Editing a nanobody against a DUF4325 protein

The target is a DUF4325 domain-containing protein from Colwelliaceae, shown here as what may be a single domain: MITYDLKDFSVTPFGRYKTDSPYSAEAFREILILKLNEAIEQEDVVTIILDNVYGLGSSFLEESFGGLVRKGYFTKDQLLSSSPRLLNFETEHDFYLEEIEEYINTART

The starting binder is a nanobody, numbered sequentially along its chain: QVQLQESGGGLVQAGGSLRLSCAASGSTSRIRAMGWYRQAPGKEREFVAGINSDGNTGYADSVKGRFTISRDNDTVYLQMNSLKPEDTAVYYCAAGYTGVVDIEELYRYWGQGTQVTVSS

Folding the sequences together gives this model.
Amino acid sequence: MITYDLKDFSVTPFGRYKTDSPYSAEAFREILILKLNEAIEQEDVVTIILDNVYGLGSSFLEESFGGLVRKGYFTKDQLLSSSPRLLNFETEHDFYLEEIEEYINTART
Amino acid sequence: QVQLQESGGGLVQAGGSLRLSCAASGSTSRIRAMGWYRQAPGKEREFVAGINSDGNTGYADSVKGRFTISRDNDTVYLQMNSLKPEDTAVYYCAAGYTGVVDIEELYRYWGQGTQVTVSS
């Protein structure tokens, strides 16, 4: 299992685009893609730890995770319908999971 | 693990055509994109063409209208028409897990390369 703690990117991740912040969703998504590629190659899965940062806005979550599908990097089936599931989260906040999965499932390509 | 084997390279006169093939073998079910890069002596490796499992294609501007990429199962083809001496290079097949065809760093597997030489 490949684990990535979001705090190692930033304890205050913010915004959508690299032009807005070096700790934006666009910048995090680059790391996320590399971890997902590594997991697929190793026949493994990725777990993102969400609860060690000071907060996560909907724009950050949508661009980070919805953007994986919307920008054509991965399909929703690759991320959520593989066995075992490729993309996983560790959080005590069920609403993060619900938002992220909705963003992935409803993303337009 | 995925192995890529290129074939179809060779010597051709300017204005001629060649067809490159790349056969993928091994654990190929998760491959979403395959493409071609080329490297001439003393130059950086550059994107030529790519195709993903959705059928989307991409081409470098220098080959648009002359080269056509296609796929049949785990084999990818590059039809190269109207060849120029500037097309002389080693051509490498590549394969990756994302649907993006033109970002070199997203390709995880590379072939050994096949030489294409275009004489004037």
């Amino acid at each position: 299992m490949i684990t990535y703690d979001l705090k190692d990117f930033s304890v205050t991740p913010f915004g959508r685009y690299k032009t807005d912040s070096p700790y934006s969703a666009e910048a995090f998504r680059e790391i996320l893609i590399l971890k997902l590629n590594e997991a697929i190659e190793q026949e493994d899965v990725v777990t993102i730890i969400l609860d060690n940062v000071y907060g996560l806005g909907s724009s950050f979550l949508e661009e980070s995770f919805g953007g994986l599908v919307r920008k054509g990097y991965f399909t929703k089936d690759q991320l959520l319908s593989s066995s075992p599931r490729l993309l996983n989260f560790e959080t005590e906040h069920d609403f993060y999971l619900e938002e992220i999965e909705e963003y992935i499932n409803t993303a337009r390509t | 693990q995925v192995q890529l084997q290129e074939s179809g390279g060779g010597l051709v006169q300017a204005g001629g055509s060649l067809r490159l093939s790349c056969a993928a073998s091994g654990s190929t079910s998760r491959i979403r994109a395959m493409g071609w890069y080329r490297q001439a002596p003393g130059k950086e490796r550059e994107f030529v063409a790519g195709i993903n499992s959705d059928g989307n294609t991409g081409y470098a501007d220098s080959v648009k209208g002359r080269f056509t990429i296609s796929r049949d199962n785990d084999t990818v083809y590059l039809q190269m028409n109207s060849l120029k001496p500037e097309d002389t290079a080693v051509y490498y097949c590549a394969a990756g897990y994302t649907g993006v065809v033109d970002i070199e760093e997203l390709y995880r597997y590379w072939g050994q390369g096949t030489q294409v030489t275009v004489s004037s």

All structures and binding outcomes here are computed predictions, with no experimental measurements behind them.

The first mutant changes the binder's threonine 98 to aspartate, which seems to diminish predicted affinity sharply. Thr98, in the CDR3 loop, rests against the target's Tyr73 and Phe74. With aspartate, the nanobody has no reliable placement on the target. A negative charge is costly to shield from water, and these aromatic rings probably offer little compensation.

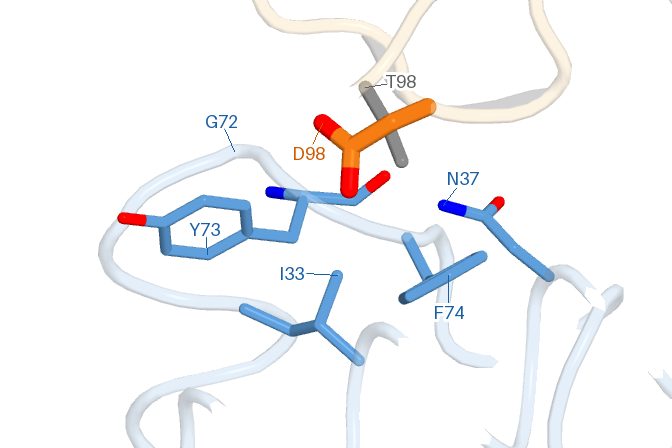
Threonine 98 to aspartate, overlaid on the parent's pose near target Tyr73 and Phe74, with the old side chain gray, the new one orange and target residues blue. Each close-up shows one of several predicted models, with close polar atoms joined by dashes; only those that persist from model to model count as bonds in the text.

Once the mutant with glycine 99 to aspartate is considered, binding is expected to fall far below that of the parent sequence. The binder's Gly99, also in CDR3, makes a backbone-to-backbone hydrogen bond with target Tyr73, while the mutant has no dependable binding position. Glycine lets backbones approach closely, and a side chain may obstruct that approach.

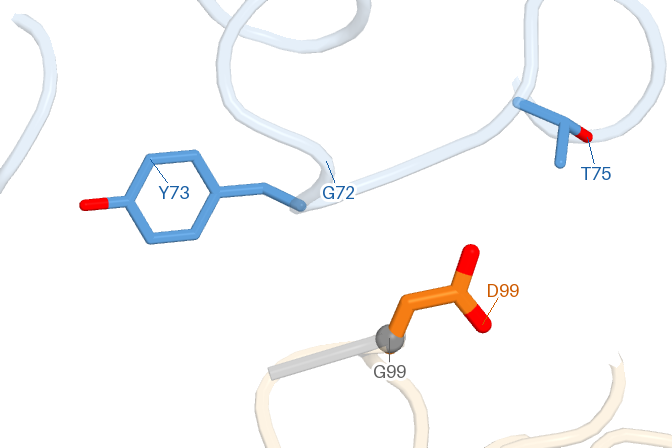
Glycine 99 to aspartate, overlaid on the parent's pose near target Gly72, Tyr73 and Thr75.

Next is arginine 108 to serine, and predicted affinity is much worse. The binder's Arg108, late in CDR3, lies against target Asn37 and forms a salt bridge with Glu41. The serine mutant has no clear docking arrangement. Serine gives up both charge and bulk, so this edit alone cannot tell us which loss matters.

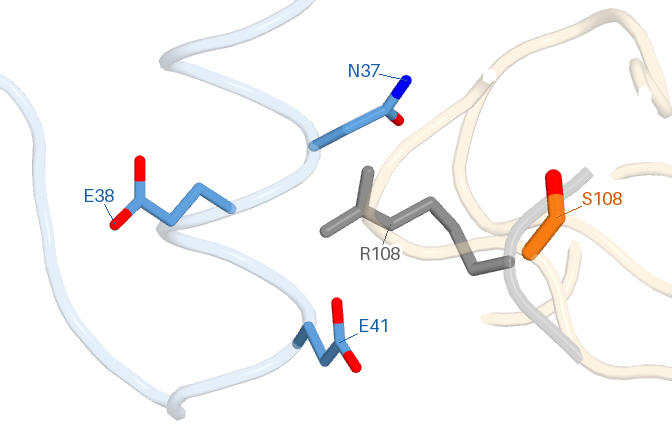
Arginine 108 to serine, overlaid on the parent's pose near target Asn37, Glu38 and Glu41.

The binder bearing tyrosine 97 to alanine is predicted to engage the target far less tightly than the parent sequence does. Tyr97, in CDR3, lies across Ile40 and Glu41 on a target helix, and its backbone hydrogen bonds to target Gln78. The mutant's placement is uncertain. Alanine could still offer that backbone bond, so the missing ring is the likelier cause.

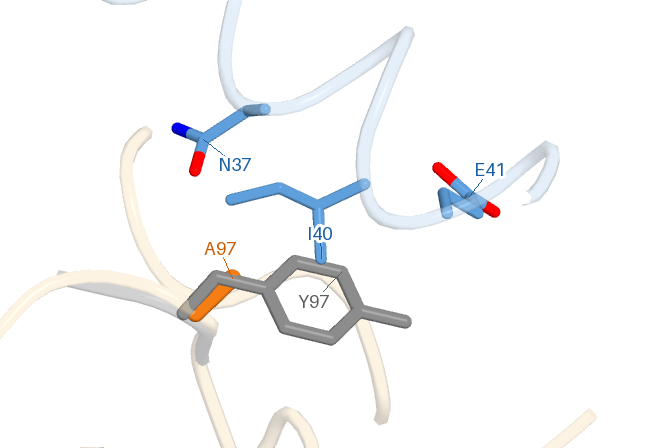
Tyrosine 97 to alanine, overlaid on the parent's pose near target Asn37, Ile40 and Glu41.

The predicted outcome of isoleucine 103 to glutamate is a gain in binding. Ile103, in the middle of the binder's CDR3, has no consistent contact with the target, and Glu103 only grazes target Tyr73. A charged side chain may suit this peripheral spot better than a greasy one, but so faint a contact does not explain the gain. The edit is carried forward into the parent sequence.

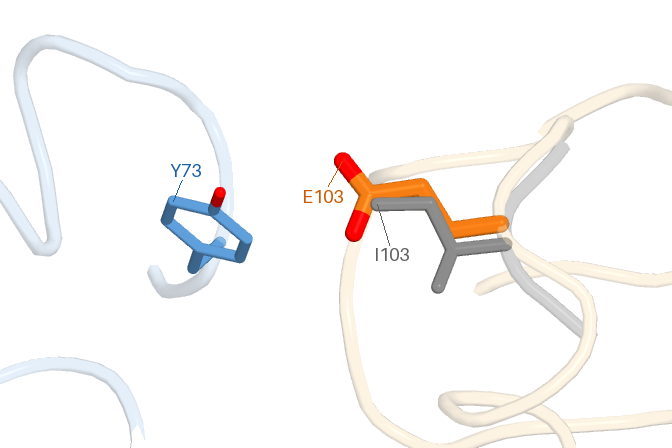
Isoleucine 103 to glutamate, beside target Tyr73.

The short version for glycine 99 to leucine: much worse predicted binding. The parent's backbone bond from Gly99 to target Tyr73 gives way to a complex with no settled geometry. Since uncharged leucine fares as poorly as aspartate, the trouble is probably limited room, or a backbone shape that glycine adopts most easily.

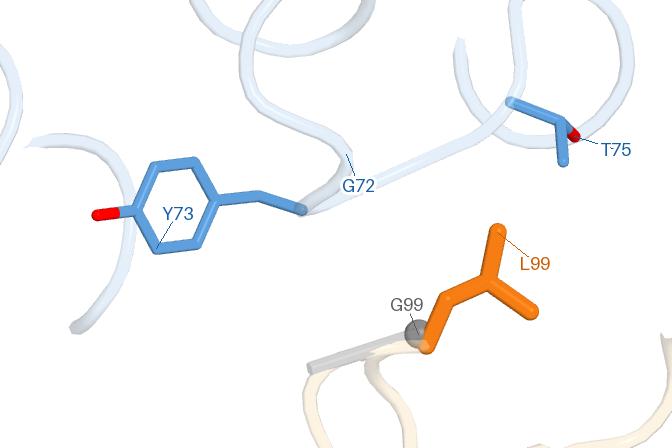
Glycine 99 to leucine, near target Gly72, Tyr73 and Thr75.

Changing arginine 108 to threonine seems to leave predicted affinity about intact. The binder's Thr108 sits against target Glu41, giving up the salt bridge and the contact with Asn37. The positive charge therefore looks dispensable. Threonine's extra methyl group may supply packing that serine lacks, though the serine edit was made in an earlier parent. With no clear gain, the parent sequence keeps arginine.

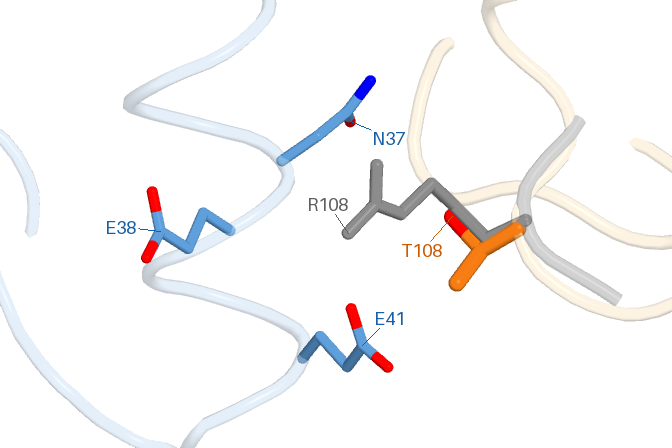
Arginine 108 to threonine, near target Asn37, Glu38 and Glu41.

With arginine 108 to tyrosine, binding is expected to decrease relative to the parent sequence. Tyr108 also touches target Glu41 and loses the salt bridge and the Asn37 contact, while the binder's neighboring Tyr109 gains a hydrogen bond to Glu41. Threonine gives up the same interactions without penalty, so the contacts do not explain the decline. The rigid ring may simply fit less comfortably.

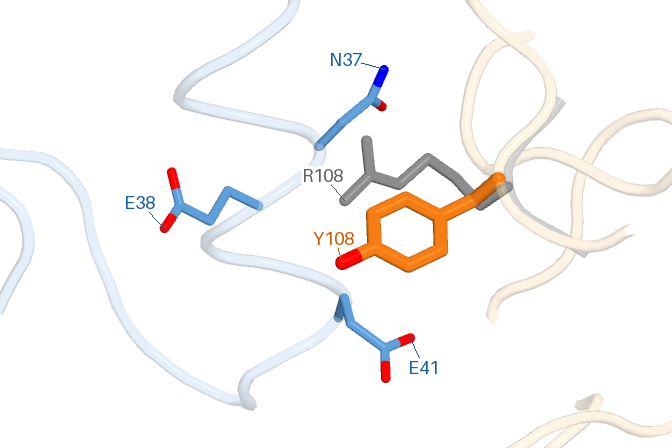
Arginine 108 to tyrosine, near target Asn37, Glu38 and Glu41.

For leucine 106 to tyrosine, computed affinity worsens greatly. The binder's Leu106, in CDR3, nestles against the target's Tyr73, and the mutant cannot be placed with confidence. Leucine provides a compact nonpolar surface for that ring, whereas a longer, flatter tyrosine may crowd it.

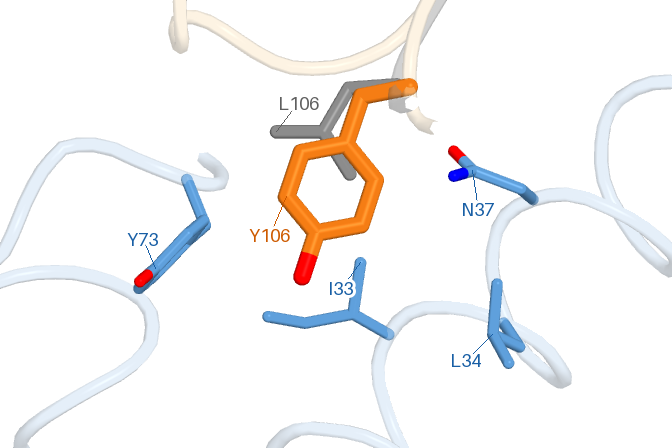
Leucine 106 to tyrosine, near target Ile33, Leu34, Asn37 and Tyr73.

The mutant carrying tyrosine 97 to arginine is predicted to hold the target much less tightly than the parent sequence does. In principle arginine could pair with target Glu41, but no convincing complex emerges. A flexible, charged chain is probably a poor substitute for the broad ring covering target Ile40 and Glu41.

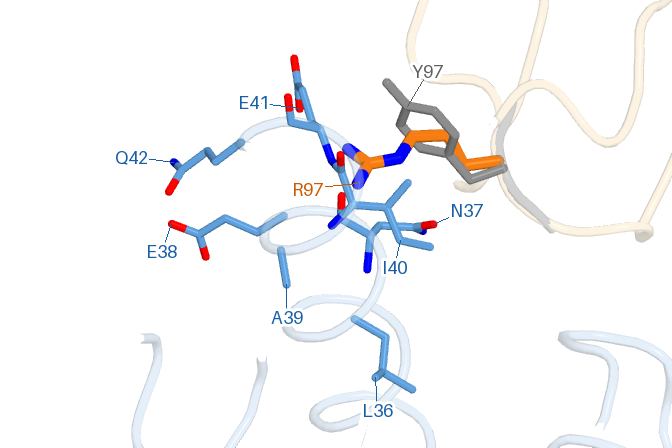
Tyrosine 97 to arginine, overlaid on the parent's pose near target Asn37, Ile40 and Glu41.

The outcome of arginine 32 to glutamine is a large predicted loss of binding. In the current parent, the binder's Arg32, in CDR1, both touches target Gln78 and hydrogen bonds to it. Gln32 keeps the touch but loses the bond. Arginine's reach and hydrogen bond donors appear important here, although the edit also removes a charge, which could contribute.

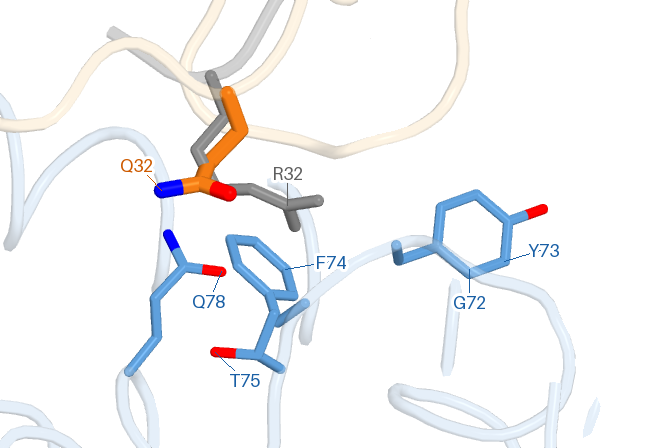
Arginine 32 to glutamine, near target Tyr73, Thr75 and Gln78.

In brief, tyrosine 97 to isoleucine is predicted to give far weaker binding. The parent's contacts with target Ile40, Glu41 and Gln78 give way to an unresolved arrangement. Isoleucine is hydrophobic, but short and branched, which suggests that this site needs tyrosine's size and flat shape as well as a nonpolar surface.

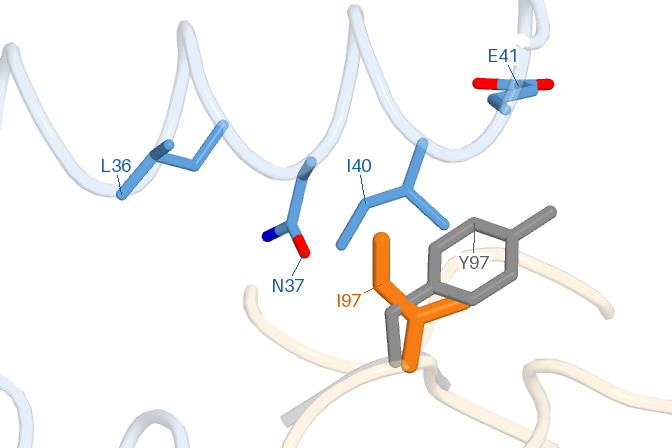
Tyrosine 97 to isoleucine, overlaid on the parent's pose near target Asn37, Ile40 and Glu41.

Changing threonine 98 to isoleucine seems to diminish predicted affinity. Ile98 keeps the contacts with target Tyr73 and Phe74 and reaches Asn37 too. Elsewhere, the binder's Arg32 gains a hydrogen bond to the backbone of Tyr73, and the backbone of its Leu106 gains one to Asn37. These additions do not account for a decline. Perhaps the site prefers something smaller, or misses the hydroxyl group.

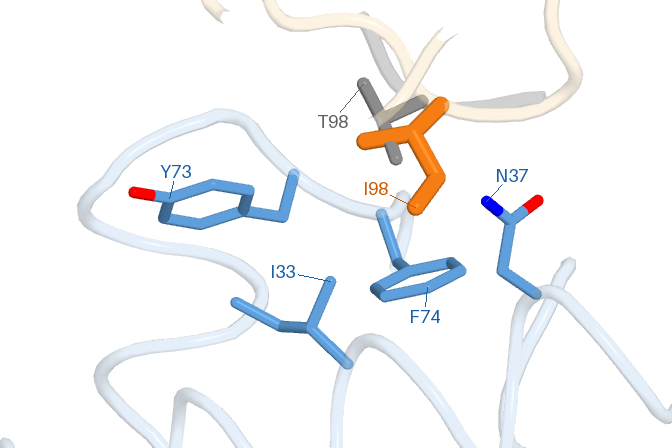
Threonine 98 to isoleucine, near target Ile33, Asn37, Tyr73 and Phe74.

When glycine 99 to aspartate is tried in the parent sequence that carries Glu103, binding is expected to drop steeply. As before, the model finds no trustworthy position for the mutant. Glu103 evidently cannot offset disturbing the place where the binder's backbone meets that of target Tyr73.

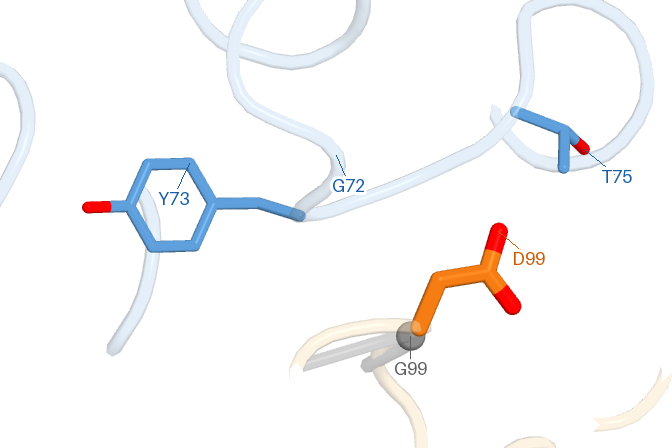
Glycine 99 to aspartate, near target Gly72, Tyr73 and Thr75.

Next comes threonine 98 to serine, and predicted affinity improves. Where Thr98 leans on target Tyr73 and Phe74, Ser98 stays against Phe74 and hydrogen bonds to the backbone of Tyr73. The binder's Glu103 also settles onto Tyr73. Shedding a methyl group may free the hydroxyl to reach the backbone, and a preference for a small, neutral, polar residue would fit the aspartate and isoleucine results too. Ser98 joins Glu103 in the parent sequence.

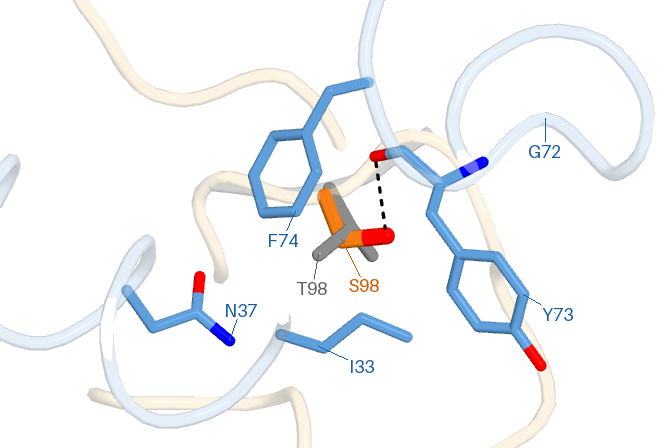
Threonine 98 to serine, near target Asn37, Gly72, Tyr73 and Phe74.

The binder bearing leucine 106 to tyrosine, now alongside Ser98, is predicted to engage the target far less tightly than its parent does. Leucine's contact with target Tyr73 is again replaced by an uncertain docking. The same result in two backgrounds strengthens the inference that this spot has little room for another ring.

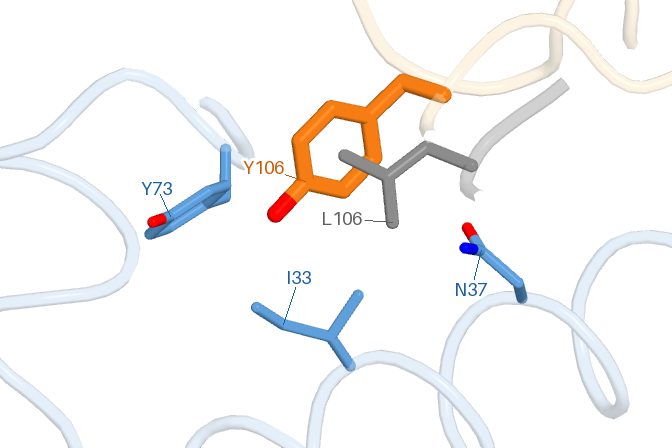
Leucine 106 to tyrosine, near target Ile33, Asn37 and Tyr73.

The computed outcome of arginine 30 to serine is no real change in binding. In this parent, the binder's Arg30, in CDR1, hydrogen bonds to the backbone of target Ile40, touches Ile40 and Glu43, and forms a salt bridge with Glu43. Ser30 only brushes target Ile40 and Gln78. The arginine's interactions look substantial but apparently add little, perhaps because water competes for them. The parent sequence is unchanged.

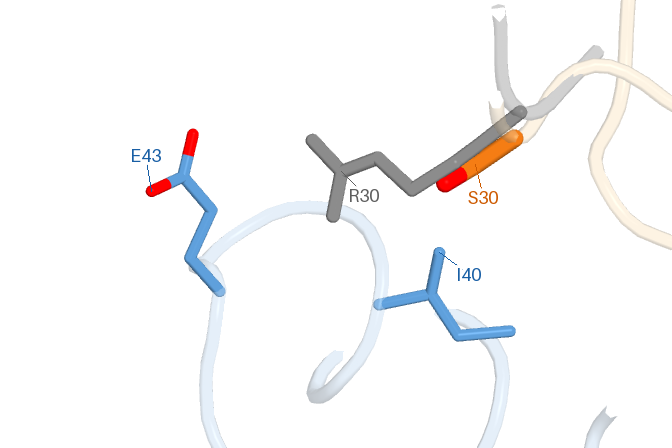
Arginine 30 to serine, near target Ile40 and Glu43.

The short version for arginine 108 to threonine, this time with Ser98 present: better predicted binding. Thr108 again trades the salt bridge and the target Asn37 contact for packing against Glu41. Now the binder's Leu106 also reaches target Ile33, while its Arg30 loses contact with Glu43. This edit was neutral before Ser98, so the two may together let CDR3 sit more snugly against the helix. Thr108 is carried forward.

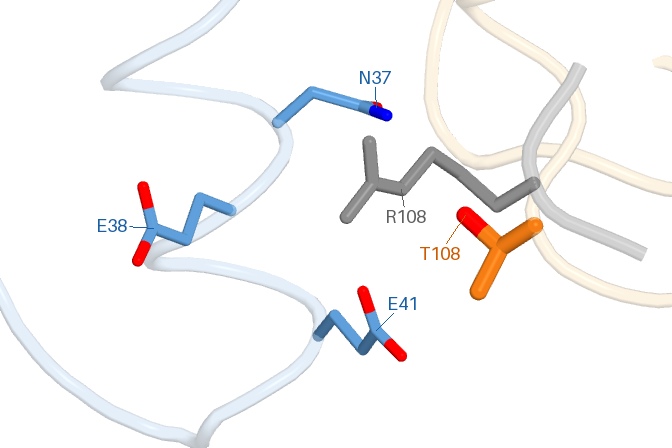
Arginine 108 to threonine, near target Asn37, Glu38 and Glu41.

Changing tyrosine 97 to asparagine seems to diminish predicted affinity severely. Tyr97 still covers target Ile40 and Glu41 in the parent, and the mutant has no well-defined bound position. A short polar amide presumably cannot replace the ring's surface, any more than alanine, arginine or isoleucine can.

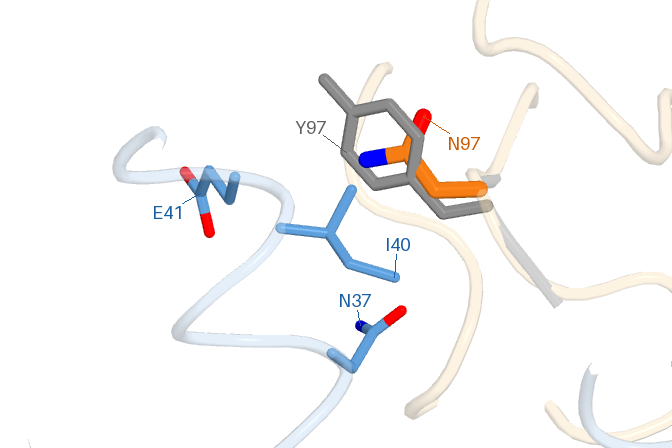
Tyrosine 97 to asparagine, overlaid on the parent's pose near target Asn37, Ile40 and Glu41.

The best design combines threonine 98 to serine, isoleucine 103 to glutamate and arginine 108 to threonine. It is predicted to bind far better than the starting nanobody, with a confidently modelled interface.

Its sequence is: QVQLQESGGGLVQAGGSLRLSCAASGSTSRIRAMGWYRQAPGKEREFVAGINSDGNTGYADSVKGRFTISRDNDTVYLQMNSLKPEDTAVYYCAAGYSGVVDEEELYTYWGQGTQVTVSS

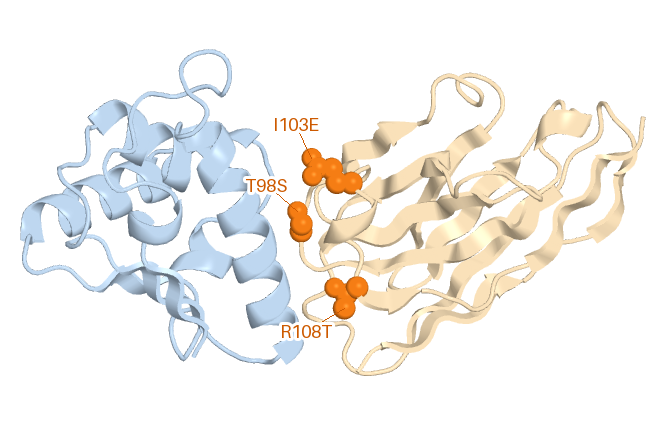
The final complex, with the target pale blue, the binder pale orange and the side chains that differ from the start as orange spheres.

The predictions favor a binder whose CDR3 gathers around the target's Tyr73. That means glycine at binder position 99 for the backbone bond, and a small hydroxyl side chain at 98, best of all serine, to bond with the same target residue's backbone and touch Phe74. Leucine at 106 contacts both Tyr73 and Ile33 of the target. Glutamate is favored over isoleucine at 103, where it ends up touching and hydrogen bonding to Tyr73. The binder's Val100 also lies against Tyr73, but was never varied.

Along the target's helices, the predictions favor tyrosine at binder position 97 to cover Ile40 and Glu41, and arginine at 32 to hydrogen bond with Gln78. Compact threonine at 108 suits target Glu41, with an advantage that appears only once Ser98 is present. Position 30 tolerates serine as well as arginine.

The edits to avoid, by these predictions, are adding a side chain at binder position 99, charge or bulk at 98, removing the ring at 97, tyrosine at 106, glutamine at 32, and serine or tyrosine at 108. Close fit appears to matter more to this target than salt bridges to its glutamates.